# Shaping a minibinder for a Streptomyces PIN domain protein

The target is a PIN domain-containing protein from Streptomyces, and the sequence used here may be just one domain of it.

Target sequence: MIILDHTAVVALCRGHRLLSSIVVVEVDDAEQRAHVPALCLLAASLELPGAASHAGSLPGLEFVPLDCASTAAAEQAIAAGVDWRHAHAVYAAVSSGVESQVLTAAPEVYESTGVWAVDIGKP

Starting binder, 87 residues: SQDMRNVQKLLRAIAIFQQKHRKGQLKDPGKEAEKVKNKIRKSITKLKKKLERVIKEAKRKGIPNKAAENTIKKIIAVDALLIELHD

This is the structural model for those sequences.
Amino acid sequence: MIILDHTAVVALCRGHRLLSSIVVVEVDDAEQRAHVPALCLLAASLELPGAASHAGSLPGLEFVPLDCASTAAAEQAIAAGVDWRHAHAVYAAVSSGVESQVLTAAPEVYESTGVWAVDIGKP
Amino acid sequence: SQDMRNVQKLLRAIAIFQQKHRKGQLKDPGKEAEKVKNKIRKSITKLKKKLERVIKEAKRKGIPNKAAENTIKKIIAVDALLIELHD
Repeated sequence: MIILDHTAVVALCRGHRLLSSIVVVEVDDAEQRAHVPALCLLAASLELPGAASHAGSLPGLEFVPLDCASTAAAEQAIAAGVDWRHAHAVYAAVSSGVESQVLTAAPEVYESTGVWAVDIGKP
Repeated sequence: SQDMRNVQKLLRAIAIFQQKHRKGQLKDPGKEAEKVKNKIRKSITKLKKKLERVIKEAKRKGIPNKAAENTIKKIIAVDALLIELHD
């Protein structure tokens, strides 16, 4: 499962080459979609106005909802020192039940979480 | 799909190297970066050749394989990420 945190969503909106390639899928090919956690999308929109609308128009993205379980997991991650903008990506990776990578410009945040992060570089 | 799992394997290999580099767990970061780059490039070359054959056969049959075409674009983008692996 490929996961984009808020830093990756911002980079995508700015034309990041790898991320732009990842969102190129056929509409009916759900296995190729990348996943954006809802709190990560919100955090991206706070940094870059219009990011939520742009990401929502991309057929290659799927969105992980914020619910009671993900809120409780985010609370635990925040108590352990993970910023709220990254905590939902930790939950999405752990809860997926499959091999997952978070694509991020801040890979160091995930080192204590056991989540694999790919450094996509700075915008 | 298997093509997407192959892309994820390449990304995981990059993530593992990048984490070791951040943690200072590499004895010779420049030399180990080149070893990882070469290993991943060999895997990329094999996947590209396989996908190019699939795309060519699909075109010959008149039924384009858009999934294979999209996968090769992702692999090329991963190759571009390798160039920056040890900035």

The site on the target combines strand residues such as I2, V118 and D119, the neighbouring loop residue W116, and a helix bearing L18 and I22. The target's E31, E99 and E111 add negative charge. The binder meets this surface mainly with its first and third helices.

Each round makes one or more replacements in the best design so far, called the reference. All structures and binding outcomes here come from computation, not from measurement.

## Round 1: Q18→N

Binder Q18, in helix 1, rests against target D119 and hydrogen-bonds to its backbone. Would you expect Q18→N to make a better or a worse binder?

Prediction: A far worse binder.

The variant has no reliable modelled pose. Asparagine keeps the amide but is one carbon shorter, so it may fail to reach the target backbone.

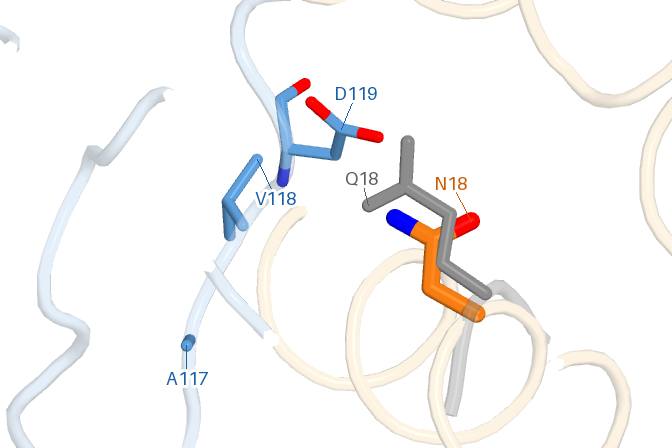
Q18→N, with the old side chain gray, the new one orange, and target A117, V118 and D119 blue. Only one of the repeated predictions is pictured each time, with dashes for its possible hydrogen bonds; the text counts only contacts that most of the models share.

## Round 2: R22→M/N70→Q

Binder R22, in helix 1, touches target P107 and forms a salt bridge with E111, while binder N70, in helix 3, touches target V24. If R22→M/N70→Q were built, would it beat the reference?

Prediction: Probably not; it would fall far short.

No dependable pose emerges. Methionine cannot keep the salt bridge, a plausible cause, but the effects of the two replacements cannot be separated.

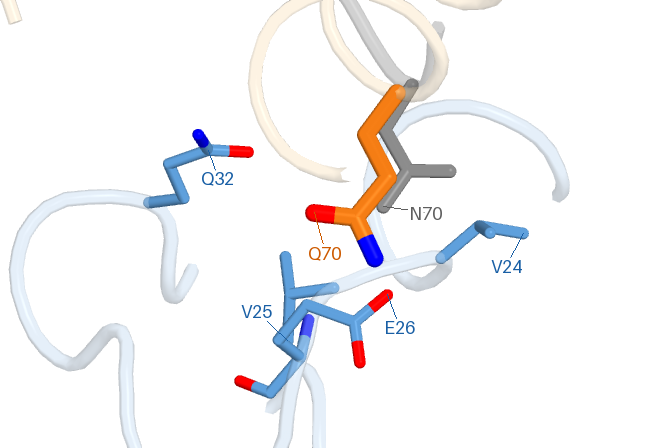
N70→Q, overlaid on the earlier design's pose, with target V24, V25, E26 and Q32.

## Round 3: A15→M

Binder A15, in helix 1, lies against target W116 and V118. What binding outcome would you expect from A15→M?

Prediction: Likely much impaired relative to the reference.

The binder can no longer be placed with confidence. Alanine probably lets the helix approach the target closely, leaving no room for methionine.

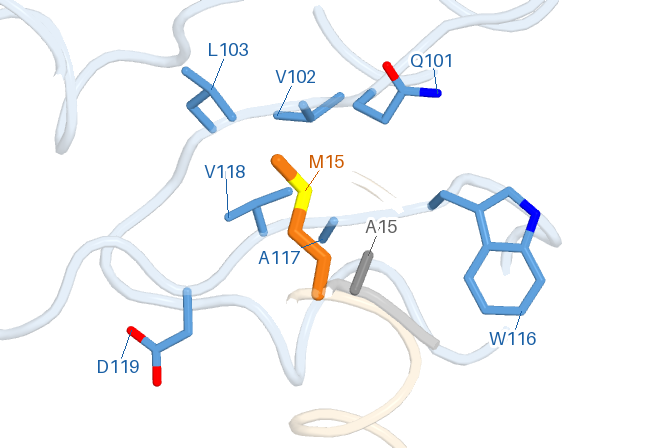
A15→M, overlaid on the earlier design's pose, with target L103, W116 and V118.

## Round 4: Q8→F/A77→L

Binder Q8, in helix 1, touches target I2, and binder A77, in helix 3, touches target R17 and L18. Does Q8→F/A77→L weaken or strengthen the binder's grip?

Prediction: It strengthens it, and this variant becomes the reference.

F8 meets target M1, I2 and E31, while L77 meets target L18 and I22. Binder R5 gains a salt bridge with target E31 and binder N70 reaches target V27, although binder K74 loses a hydrogen bond to target Q32. Both new side chains plausibly cover more nonpolar surface, but neither can take the credit alone.

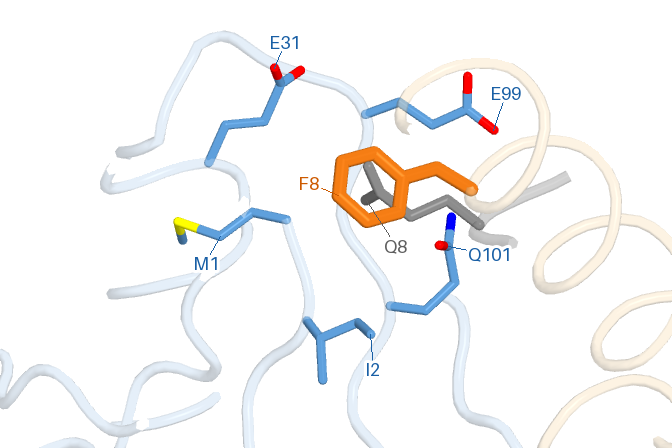
Q8→F with target M1, I2, E31, E99 and Q101.

## Round 5: R5→L/A15→I

In helix 1, binder R5 pairs with target E31, and binder A15 sits against target W116 and V118. Does R5→L/A15→I make the binder less effective?

Prediction: Yes, far less effective.

There is no trustworthy pose to inspect. Crowding at binder position 15 would fit the methionine result, though losing the salt bridge may contribute.

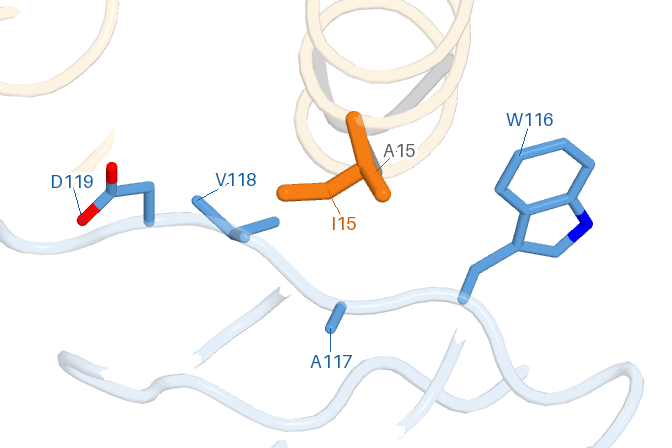
A15→I, overlaid on the earlier design's pose, with target W116, A117, V118 and D119.

## Round 6: R5→H/I16→L

Binder R5 forms its salt bridge with target E31, and binder I16, also in helix 1, leans on target W116. Does R5→H/I16→L give a better or a worse binder?

Prediction: Neither; it stays comparable, and the reference stands.

H5 makes no lasting contact, L16 still touches target W116, and binder Q19 loses contact with that ring. The salt bridge appears dispensable, which shifts suspicion in the previous round toward A15→I.

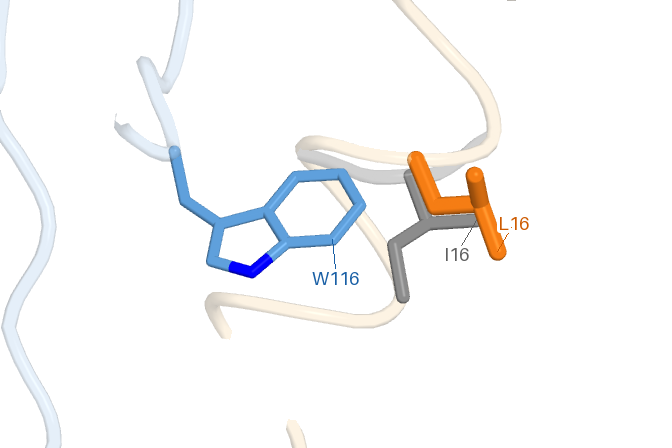
I16→L with target W116.

## Round 7: Q18→W/L81→F

Binder Q18 hydrogen-bonds to the backbone of target D119, and binder L81, in helix 3, touches target V118. Would a Q18→W/L81→F variant outperform the reference?

Prediction: Probably not; it would trail far behind.

Its placement on the target is uncertain. Tryptophan removes the glutamine amide, and either aromatic ring could be too bulky here.

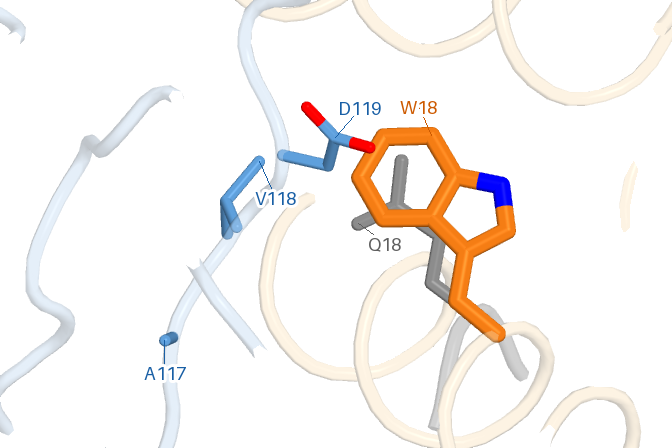
Q18→W, overlaid on the earlier design's pose, with target A117, V118 and D119.

## Round 8: K74→R

Binder K74, in helix 3, lies across target I2 and I22 and hydrogen-bonds to the backbone of Q32. How should binding fare with K74→R?

Prediction: Likely impaired relative to the reference.

R74 keeps the hydrogen bond but leaves both isoleucines. Binder S1 and R5 lose their links to target E31, while binder R12 gains a hydrogen bond to the backbone of target S100. The charge is unchanged, so lysine's slimmer shape probably matters.

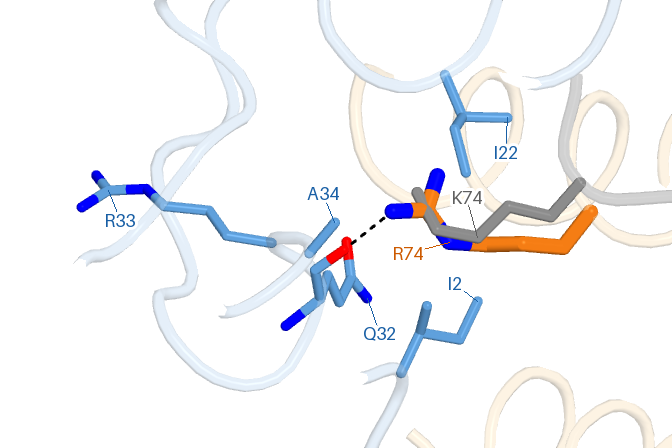
K74→R with target I2, I22 and Q32.

## Round 9: I16→E

Binder I16 rests on target W116. Would you say I16→E loosens or tightens the binder's hold?

Prediction: It tightens it, and E16 is carried forward in the new reference.

E16 still touches target W116. Around target E31, binder S1 gains a hydrogen bond and binder M4 a contact, while binder R5 and F8 lose their contacts there. Binder K74 regains its hydrogen bond to target Q32. Glutamate may lay its carbons against the ring and expose its charge to water, but the contacts do not clearly explain the gain.

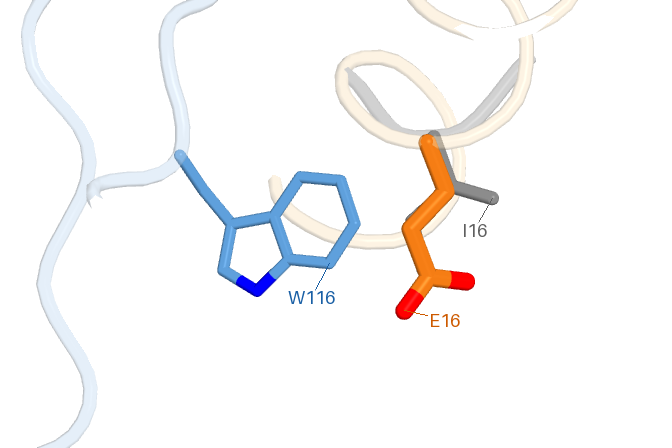
I16→E with target W116.

## Round 10: M4→T

Binder M4, early in helix 1, touches target E31 and Q32. Does M4→T leave the binder less effective?

Prediction: No; it is about equally effective, so M4 stays.

T4 touches and hydrogen-bonds to target Q32. Binder R5 recovers its salt bridge with target E31, and binder N70 bonds to the backbone of target I22, but binder S1 and K74 each lose a hydrogen bond. These exchanges may roughly cancel.

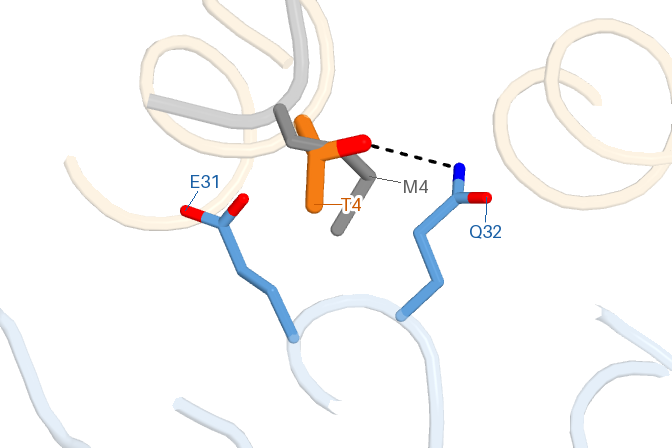
M4→T with target E31 and Q32.

## Round 11: A80→E

Binder A80, in helix 3, touches target L18. Is the binder better or worse with A80→E?

Prediction: Neither; it remains comparable, and the replacement is not kept.

E80 touches the same leucine and adds no partner, suggesting that this position has room to spare.

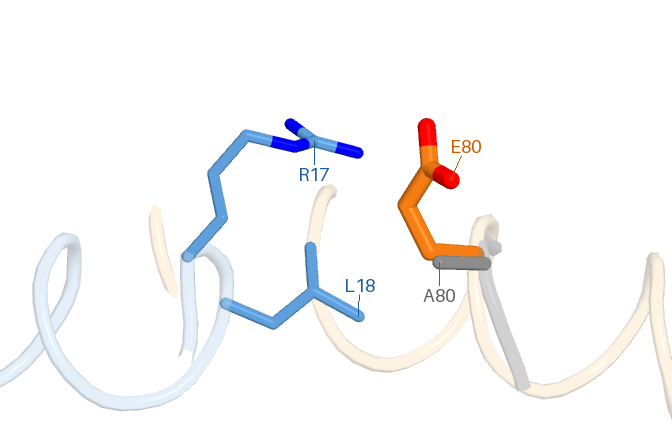
A80→E with target R17 and L18.

## Round 12: A80→E/L82→Y

Binder A80 touches target L18, whereas binder L82, in the same helix, has no stable contact with the target. If built, would A80→E/L82→Y beat the reference?

Prediction: Probably not; it would fall far short.

E80 keeps target L18 and adds a salt bridge with target R17, while Y82 finds no lasting partner. Since A80→E alone is neutral, L82→Y is the likely cause. The contacts do not explain why; tyrosine may disturb the packing of the binder's own helices.

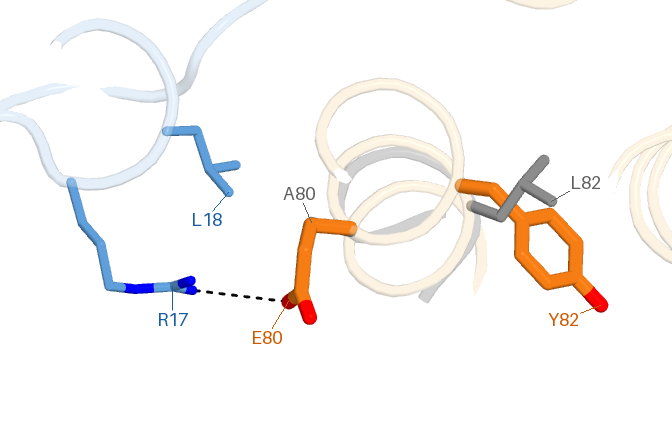
A80→E/L82→Y with target R17 and L18.

## Round 13: F8→E

Binder F8 lies against target M1, I2 and E99, and its backbone hydrogen-bonds to target Q101. What do you expect F8→E to do to binding?

Prediction: Binding is likely impaired relative to the reference.

E8 contacts only target M1, hydrogen-bonding to its backbone. Binder K66 and N70 gain contact with target V25, but several links to target E31 and Q32 disappear. Glutamate probably covers the nonpolar patch poorly and may be repelled by nearby target glutamates.

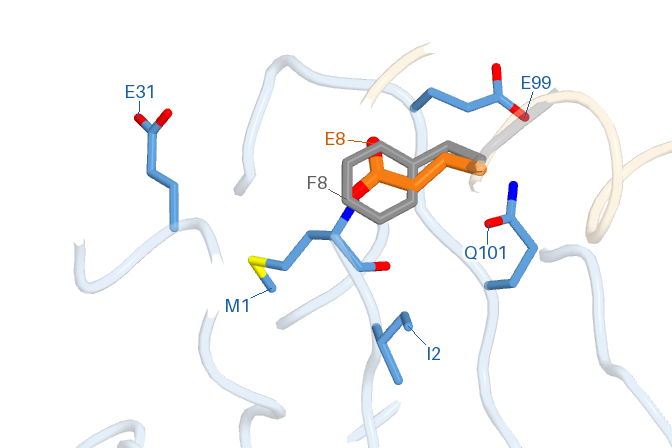
F8→E with target M1, I2, E31, E99 and Q101.

## Round 14: A80→E/D87→P

Binder A80 sits by target L18, and D87, in the binder's terminal loop, has no regular target partner. Does A80→E/D87→P weaken or strengthen the grip?

Prediction: Neither; the grip is essentially unchanged, and the reference stands.

E80 again touches target L18 and pairs with target R17, while P87 remains unengaged. This salt bridge seems to add little, perhaps because water competes for both charges.

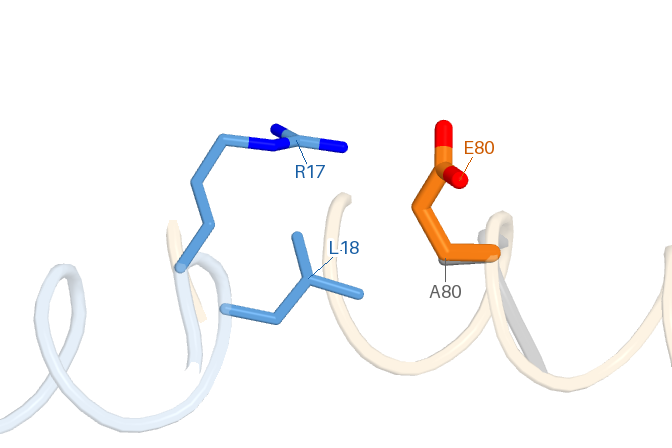
A80→E with target R17 and L18.

## Round 15: R22→Y/K73→S

Binder R22 touches target P107 and pairs with E111, while binder K73, in helix 3, touches target S21. Does R22→Y/K73→S render the binder less effective?

Prediction: Yes, much less effective.

No reliable pose is found. Both variants lacking R22 fare badly, which hints that its salt bridge matters, but each carries a second replacement.

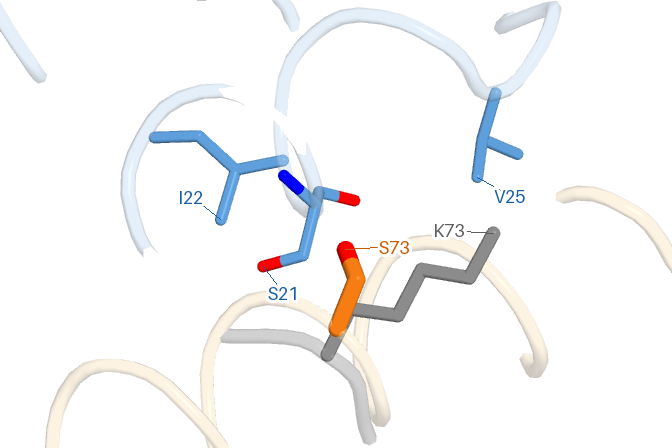
K73→S with target S21, I22 and V25.

## Round 16: K23→N/A67→N

Binder K23, in helix 1, touches target E111, and the backbone of binder A67, in helix 3, hydrogen-bonds to target Q32. Would you judge K23→N/A67→N a better or a worse binder?

Prediction: Neither; it is comparable and is not carried forward.

N23 hydrogen-bonds to target E111, and N67 retains the backbone bond, which needs no particular side chain. Keeping both partners probably accounts for the tie.

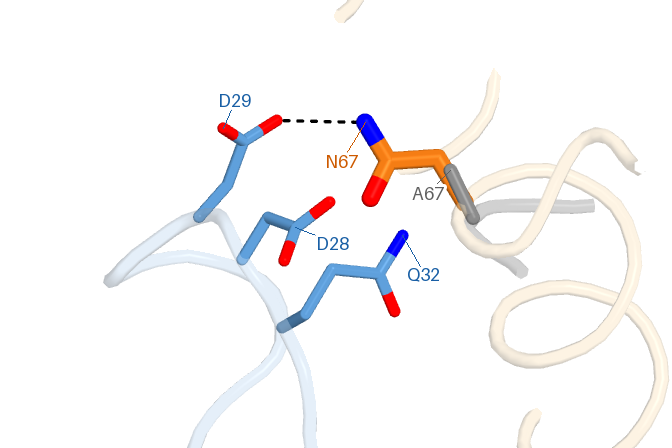
A67→N with target D28, D29 and Q32.

## Round 17: Q18→E/L81→Q

Binder Q18 bonds to the backbone of target D119, and binder L81 rests on target V118. Would Q18→E/L81→Q bind better than the reference?

Prediction: Probably not; it would lag far behind.

The complex cannot be modelled with confidence. Glutamate lacks glutamine's hydrogen-bond donor and brings negative charge near target D119, while binder Q81 puts a polar group at a nonpolar contact. Either could be responsible.

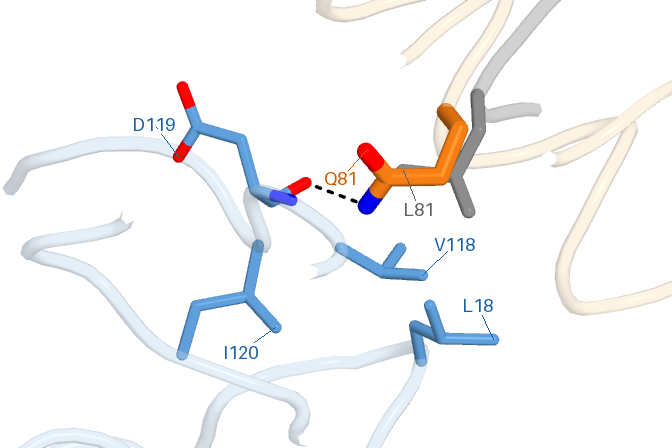
L81→Q with target L18, V118, D119 and I120.

## The resulting design and what the target wants

The best design is the reference from round 9. It carries Q8→F/I16→E/A77→L, has a confidently modelled interface, and is predicted to bind far better than the starting binder.

Final sequence: SQDMRNVFKLLRAIAEFQQKHRKGQLKDPGKEAEKVKNKIRKSITKLKKKLERVIKEAKRKGIPNKAAENTIKKIILVDALLIELHD

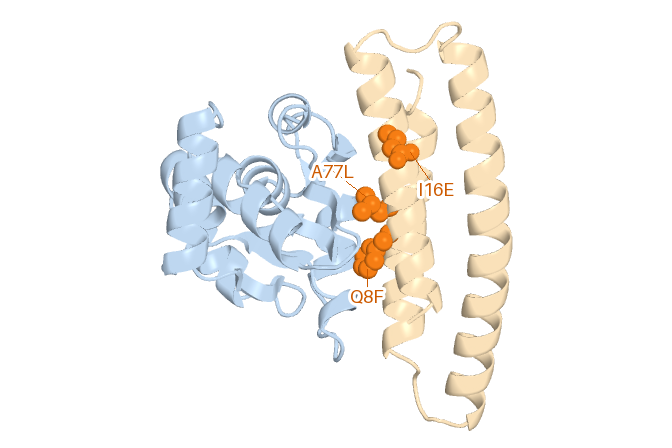
The whole final complex, with the target pale blue, the binder pale orange, and side chains that differ from the start as orange spheres.

On binder helix 1, the predictions favor phenylalanine at position 8 over target M1 and I2, a small alanine at 15 against target W116 and V118, and glutamate at 16 beside target W116. They also favor glutamine at 18 to reach the backbone of target D119 and, less certainly, arginine at 22 opposite target E111. Binder L11 and R12 supply further contacts but are untested.

On binder helix 3, the predictions favor lysine over arginine at 74. Leucines at 77 and 81, against target L18 and V118, also appear suitable, though that evidence comes only from paired replacements.

Binder positions 4, 5, 23, 67, 80 and 87 each tolerate at least one replacement without a predicted gain. The predictions argue against bulk at binder position 15, negative charge at 8, giving up the glutamine at 18, and tyrosine at 82, even though that residue has no steady contact with the target. Overall, they favor snug nonpolar contact and a well-placed hydrogen bond to the target backbone over additional salt bridges.